The starting design was a nanobody that lay against a TonB family protein from Fluviicola, touching it with all three CDR loops and part of its framework.

Target sequence: MKLKNLVLISAIQFICGTAFTQTTEWEAAPPPTQEAESKTKKPTVNESGEVFYDIVDEGAEFPGGLGALKKYMSENLTYPQIALEKGISGKCFIQVYILKDGSISNVAVKKGVADCPECDAEAVRMVKGMPKWIPAKINGQVVNSTYNLPVTFKLN

Starting nanobody: QVQLVESGGGSVQAGGSLRLSCAASGSLSSFRLLGWFRQAPGKEREGVAALDTLDDSTYYANSVKGRFTVSLDNAKNTVYLQMNSLKPEDTALYYCAARGDDNGEPLDESYYLYWGQGTQVTVSA

Residues are numbered sequentially along each chain, not by an antibody scheme. CDR3 ran along the target's acidic D54–E58 loop and reached its strand residue N148. CDR1 touched target E58 and N148, CDR2 met target L66, K70 and P150, and the framework rested on the target's W26–P32 stretch. All structures, and all judgments of whether a swap helped, hurt or preserved binding, were computed rather than measured.

The first variant combined G100→N and D101→F in CDR3. G100 had made backbone hydrogen bonds with target V56 and D57, while D101 lay against target D54 and I55 and bonded to the V56 backbone. The prediction was essentially unchanged, so the starting sequence remained the working design. Both new residues only grazed the target in a shifted pose, and gains elsewhere, including a bond from binder R32 to target Y147, may have compensated.

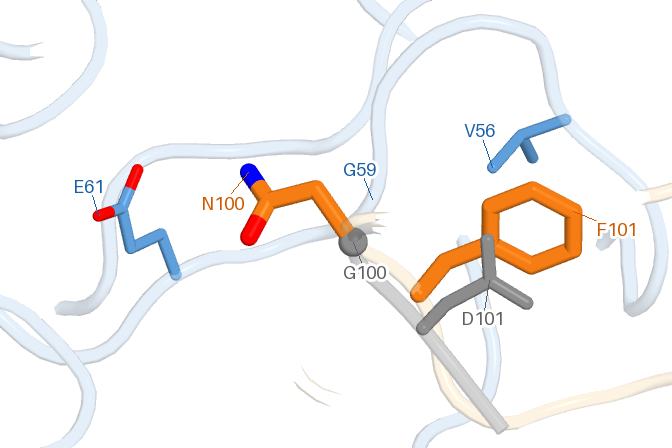
G100→N and D101→F near target V56, G59 and E61, with the old binder laid onto the new pose, old side chains gray, new ones orange and target residues blue. The close-ups each come from a single predicted structure, whose polar contacts are dashed; the discussion ignores those that don't recur across predictions.

D101→S alone shortened the side chain lying against target D54 and I55. It scored below the working design. No reliable pose emerged, leaving the cause unclear.

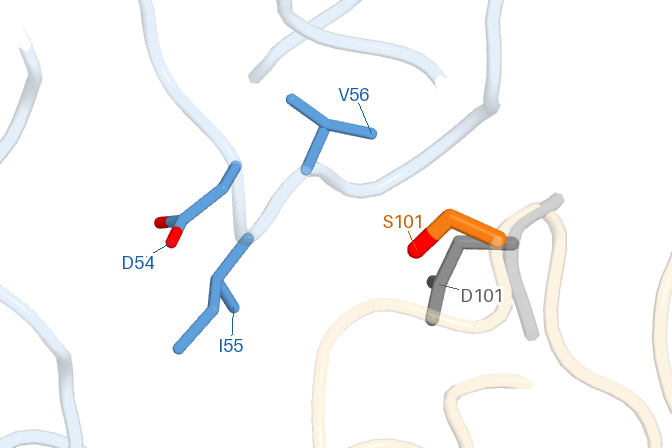
D101→S beside target D54, I55 and V56.

S110→V replaced a CDR3 serine that rested on target K39. The variant underperformed in silico. It could not be placed with confidence, though a nonpolar group may have suited these charged surroundings poorly.

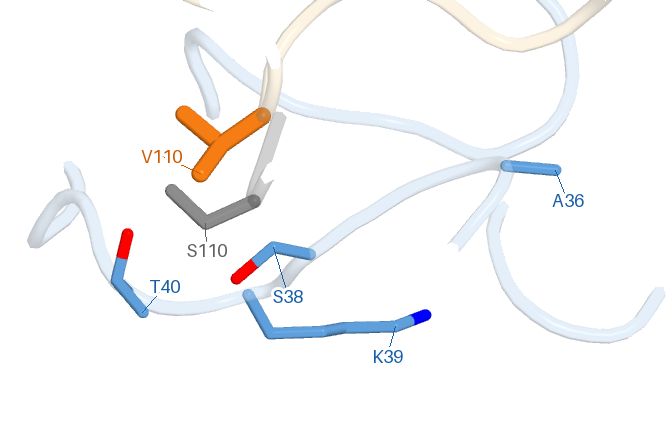
S110→V near target A36, S38, K39 and T40.

D102→E lengthened a side chain hydrogen-bonded to target N148, while L113→D replaced a leucine touching target A36 and D57. The pair came out far behind in the prediction. The pose was uncertain; repulsion from target D57 was plausible, but either swap could have been responsible.

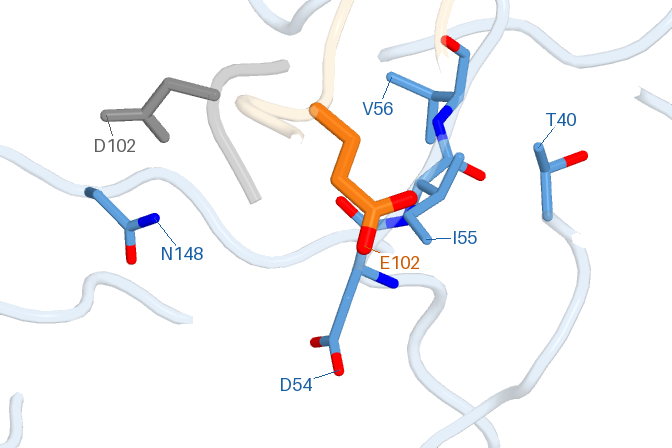
D102→E, laid onto the earlier design's pose, with target T40, D54, I55, V56 and N148.

N103→S altered a residue that hydrogen-bonded to both the target's D54 backbone and N148. The modelled interaction got weaker. Serine kept only the bond to D54, probably being too short to bridge the two segments, and the shifted pose lost the backbone bonds of binder G100.

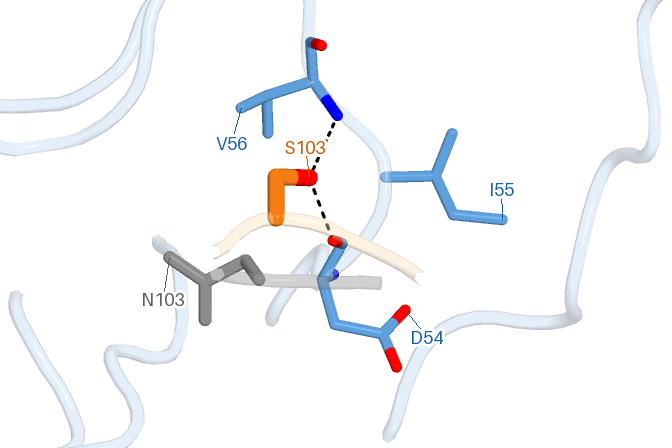
N103→S near target D54, I55 and V56, with the old binder laid onto the new pose.

F31→I in CDR1 came with S110→K, replacing residues that touched target E58 and K39, respectively. This variant came out ahead in the prediction and became the working design. I31 had no steady contact and K110 only brushed target E37, but binder S30 now settled against target E58 and E61. That may have helped, although neither swap could be credited alone.

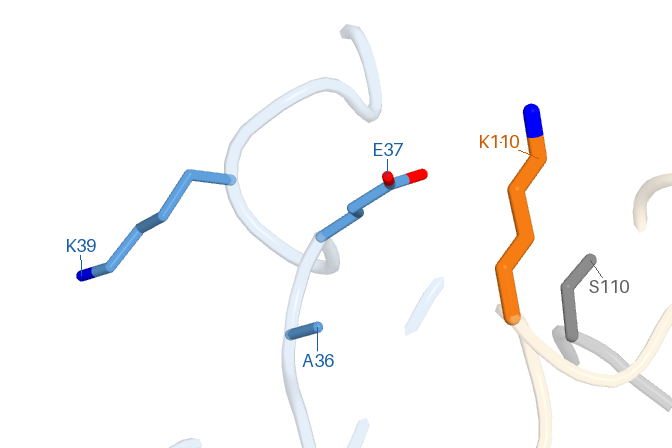
S110→K near target A36, E37 and K39.

S30→A and R32→K both changed CDR1. S30 touched target E58 and E61 and paired backbones with G59, while R32 bonded to the target's N148 backbone. By the model, the variant was much less likely to bind. It had no dependable pose, and losing either the hydroxyl or arginine's broad hydrogen-bonding tip might explain the drop.

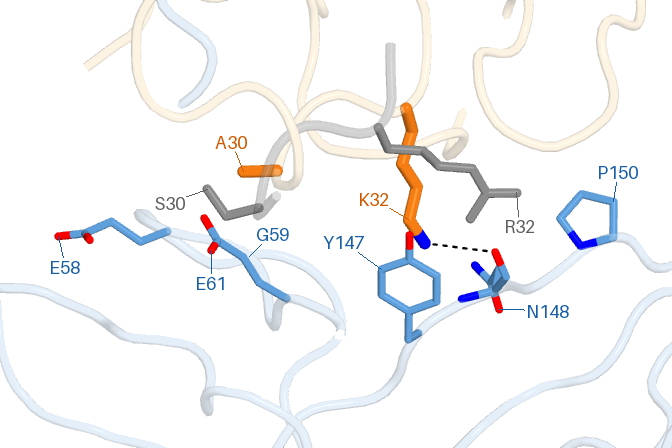
S30→A and R32→K with target E58, G59, E61, Y147, N148 and P150.

Y111→D removed a CDR3 ring lying against target K41 and I55. It scored below the working design. Aspartate retained only the I55 contact, suggesting that the ring's larger surface mattered.

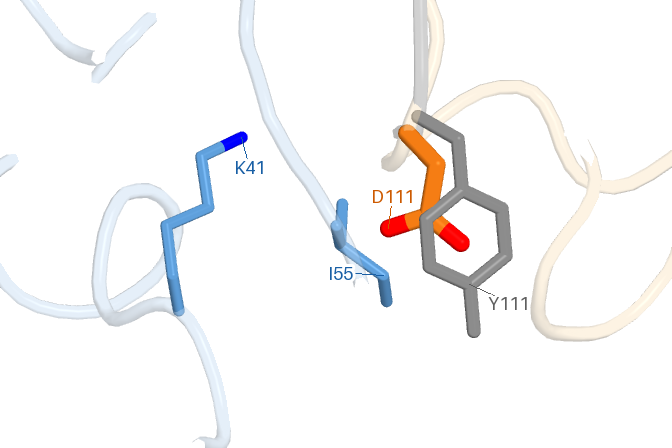
Y111→D beside target K41 and I55.

D101→S was then tried on the design carrying I31 and K110, where the aspartate still touched target D54 and I55 and bonded to the V56 backbone. It outperformed the working design in silico and was carried forward. The pose shifted, leaving serine only lightly touching those residues. Removing a negative charge beside an acidic loop may have helped, but the earlier loss with this swap showed that any benefit depended on the surrounding sequence.

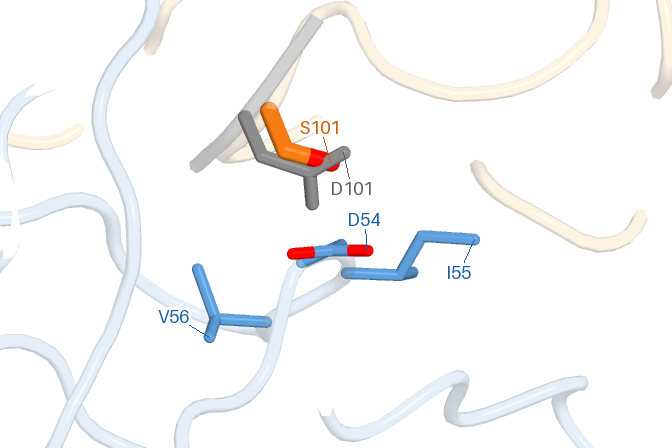
D101→S with target D54, I55 and V56.

T53→R in CDR2 was paired with G100→P. The threonine had skimmed target L66 and K70, and the glycine target V56, D57 and G59. The variant scored about level and was not kept. R53 lay against target L66 and bonded through its backbone to K70, while P100 met target D57 and E58. Losing the backbone bond between binder S30 and target G59 may have offset these gains.

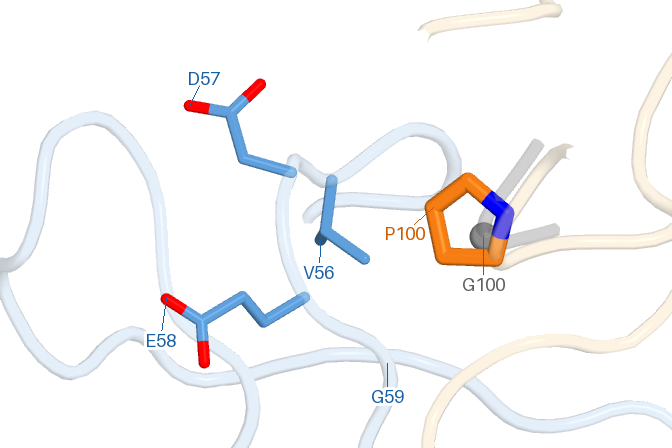
G100→P beside target V56, D57, E58 and G59.

Y111→D was tested again in the S101 background, where the tyrosine rested on target I55. The modelled interaction became much weaker. Aspartate kept that contact and formed a salt bridge with target K41, but the pose shifted and binder S30 lost its hold on target G59 and E61. The new charge pair apparently could not make up for the ring and the disturbed contacts.

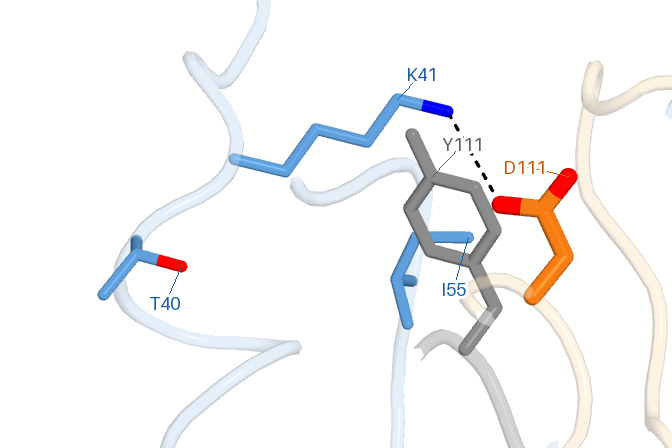
Y111→D near target T40, K41 and I55.

D102→S shortened the aspartate bonded to target N148. The variant came out behind in the prediction. Serine bonded to that residue's backbone instead, and binder N103 lost its own bond to N148, suggesting that aspartate had organized a small polar network.

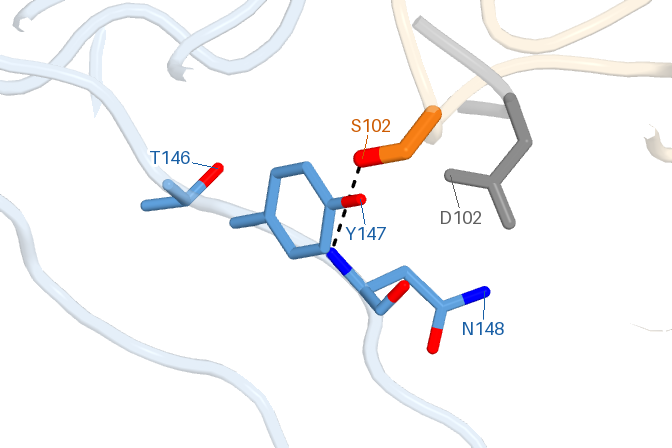
D102→S beside target T146, Y147 and N148.

G100→M and Y114→L changed two CDR3 residues in light contact with the target loop around D57. Together they scored far below the working design. Methionine merely grazed the loop, leucine found no steady partner, and binder S30 lost its contacts as the pose moved. Added bulk at one position or the missing ring at the other could have displaced the nanobody.

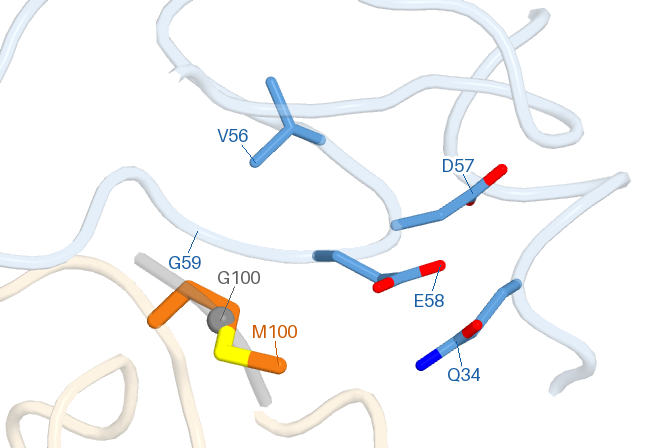
G100→M near target Q34, V56, D57, E58 and G59.

L113→R replaced a leucine resting against target D57. The modelled interaction got stronger, and this variant became the working design. Arginine formed a salt bridge with target D57, hydrogen-bonded to Q34 and touched E37, while binder G100 regained its backbone bonds in the adjusted pose. A long, positive side chain probably suited this acidic patch better than a hydrocarbon.

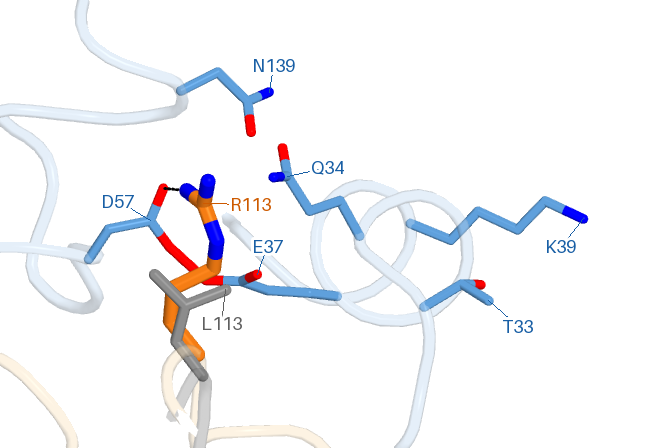
L113→R among target Q34, E37, D57 and their neighbours.

L54→F in CDR2 was combined with S101→N. The leucine had touched target L66, Y147 and P150, and the serine had bonded to the target's D54 backbone. This variant underperformed by a wide margin in silico. Phenylalanine reached further, to target L69, M73 and L149, and asparagine turned to target Y147 and N148, but binder Q1 and S30 lost contact with target E58. The richer local packing may have come at the expense of the overall fit.

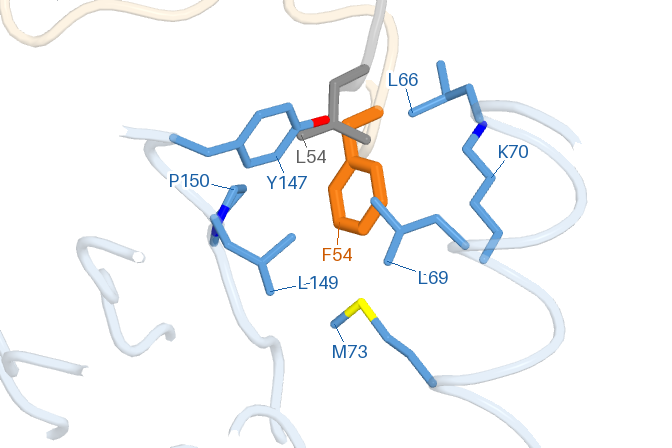
L54→F among target L66, L69, K70, M73, Y147, L149 and P150.

D102→P put a ring in place of the aspartate hydrogen-bonded to target N148. The model rated it much less likely to bind. Proline lay against target Y147 and N148 without that bond, and the pose shifted. Its rigid backbone and lack of a polar side chain probably both counted against it.

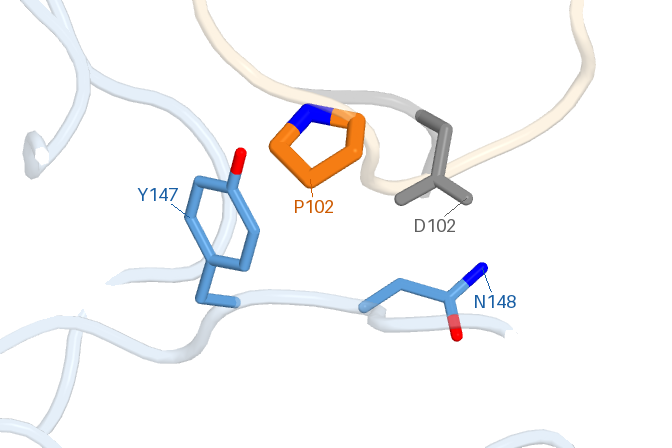
D102→P beside target Y147 and N148.

S30→P replaced the serine that touched target E58 and E61 and paired backbones with G59. It fell far behind in the prediction. Of those contacts, only E61 survived in the shifted pose. Proline lacks an amide hydrogen and restricts the backbone, either of which could have broken the pairing.

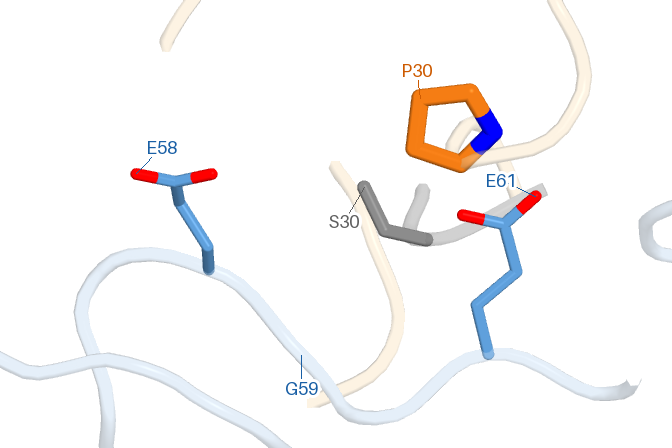
S30→P beside target E58, G59 and E61.

The best design overall carried F31→I, D101→S, S110→K and L113→R. It came out far ahead of the starting nanobody in the prediction, with a confidently modelled interface.

Final sequence: QVQLVESGGGSVQAGGSLRLSCAASGSLSSIRLLGWFRQAPGKEREGVAALDTLDDSTYYANSVKGRFTVSLDNAKNTVYLQMNSLKPEDTALYYCAARGSDNGEPLDEKYYRYWGQGTQVTVSA

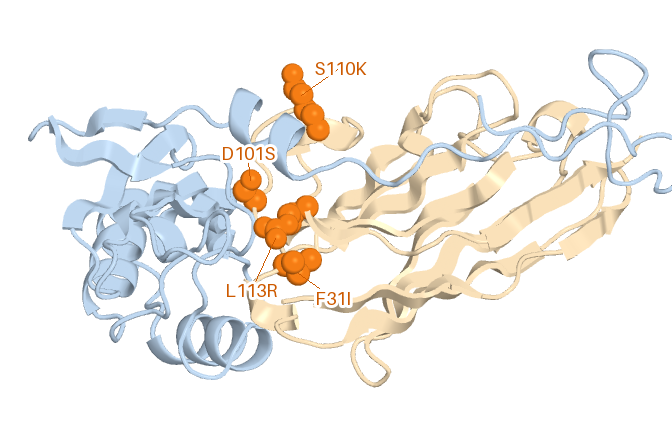
The final complex, with the target pale blue, the binder pale orange and the side chains of I31, S101, K110 and R113 as orange spheres.

For this target, the predictions favored a binder that held the acidic D54–E61 stretch and the strand at N148 together. On the binder, that meant a long, positive R113 against target D57, small S30 and G100 making backbone bonds, and polar R32, D102 and N103 around target N148. Aromatic Y111 covered target I55, Y114 met target E58, L54 sat against target L66 and P150, and the framework supported the target's W26–P32 stretch. Serine was favored at binder position 101 only once I31 and K110 were present.

The predictions disfavored proline at binder positions 30 and 102, serine at 102 and 103, and aspartate at 111. Aspartate at 113 and phenylalanine at 54 were also suspect, though each was tested only alongside another swap. An added salt bridge or broader packing was no assurance of better predicted binding when the nanobody lost contacts along the acidic loop.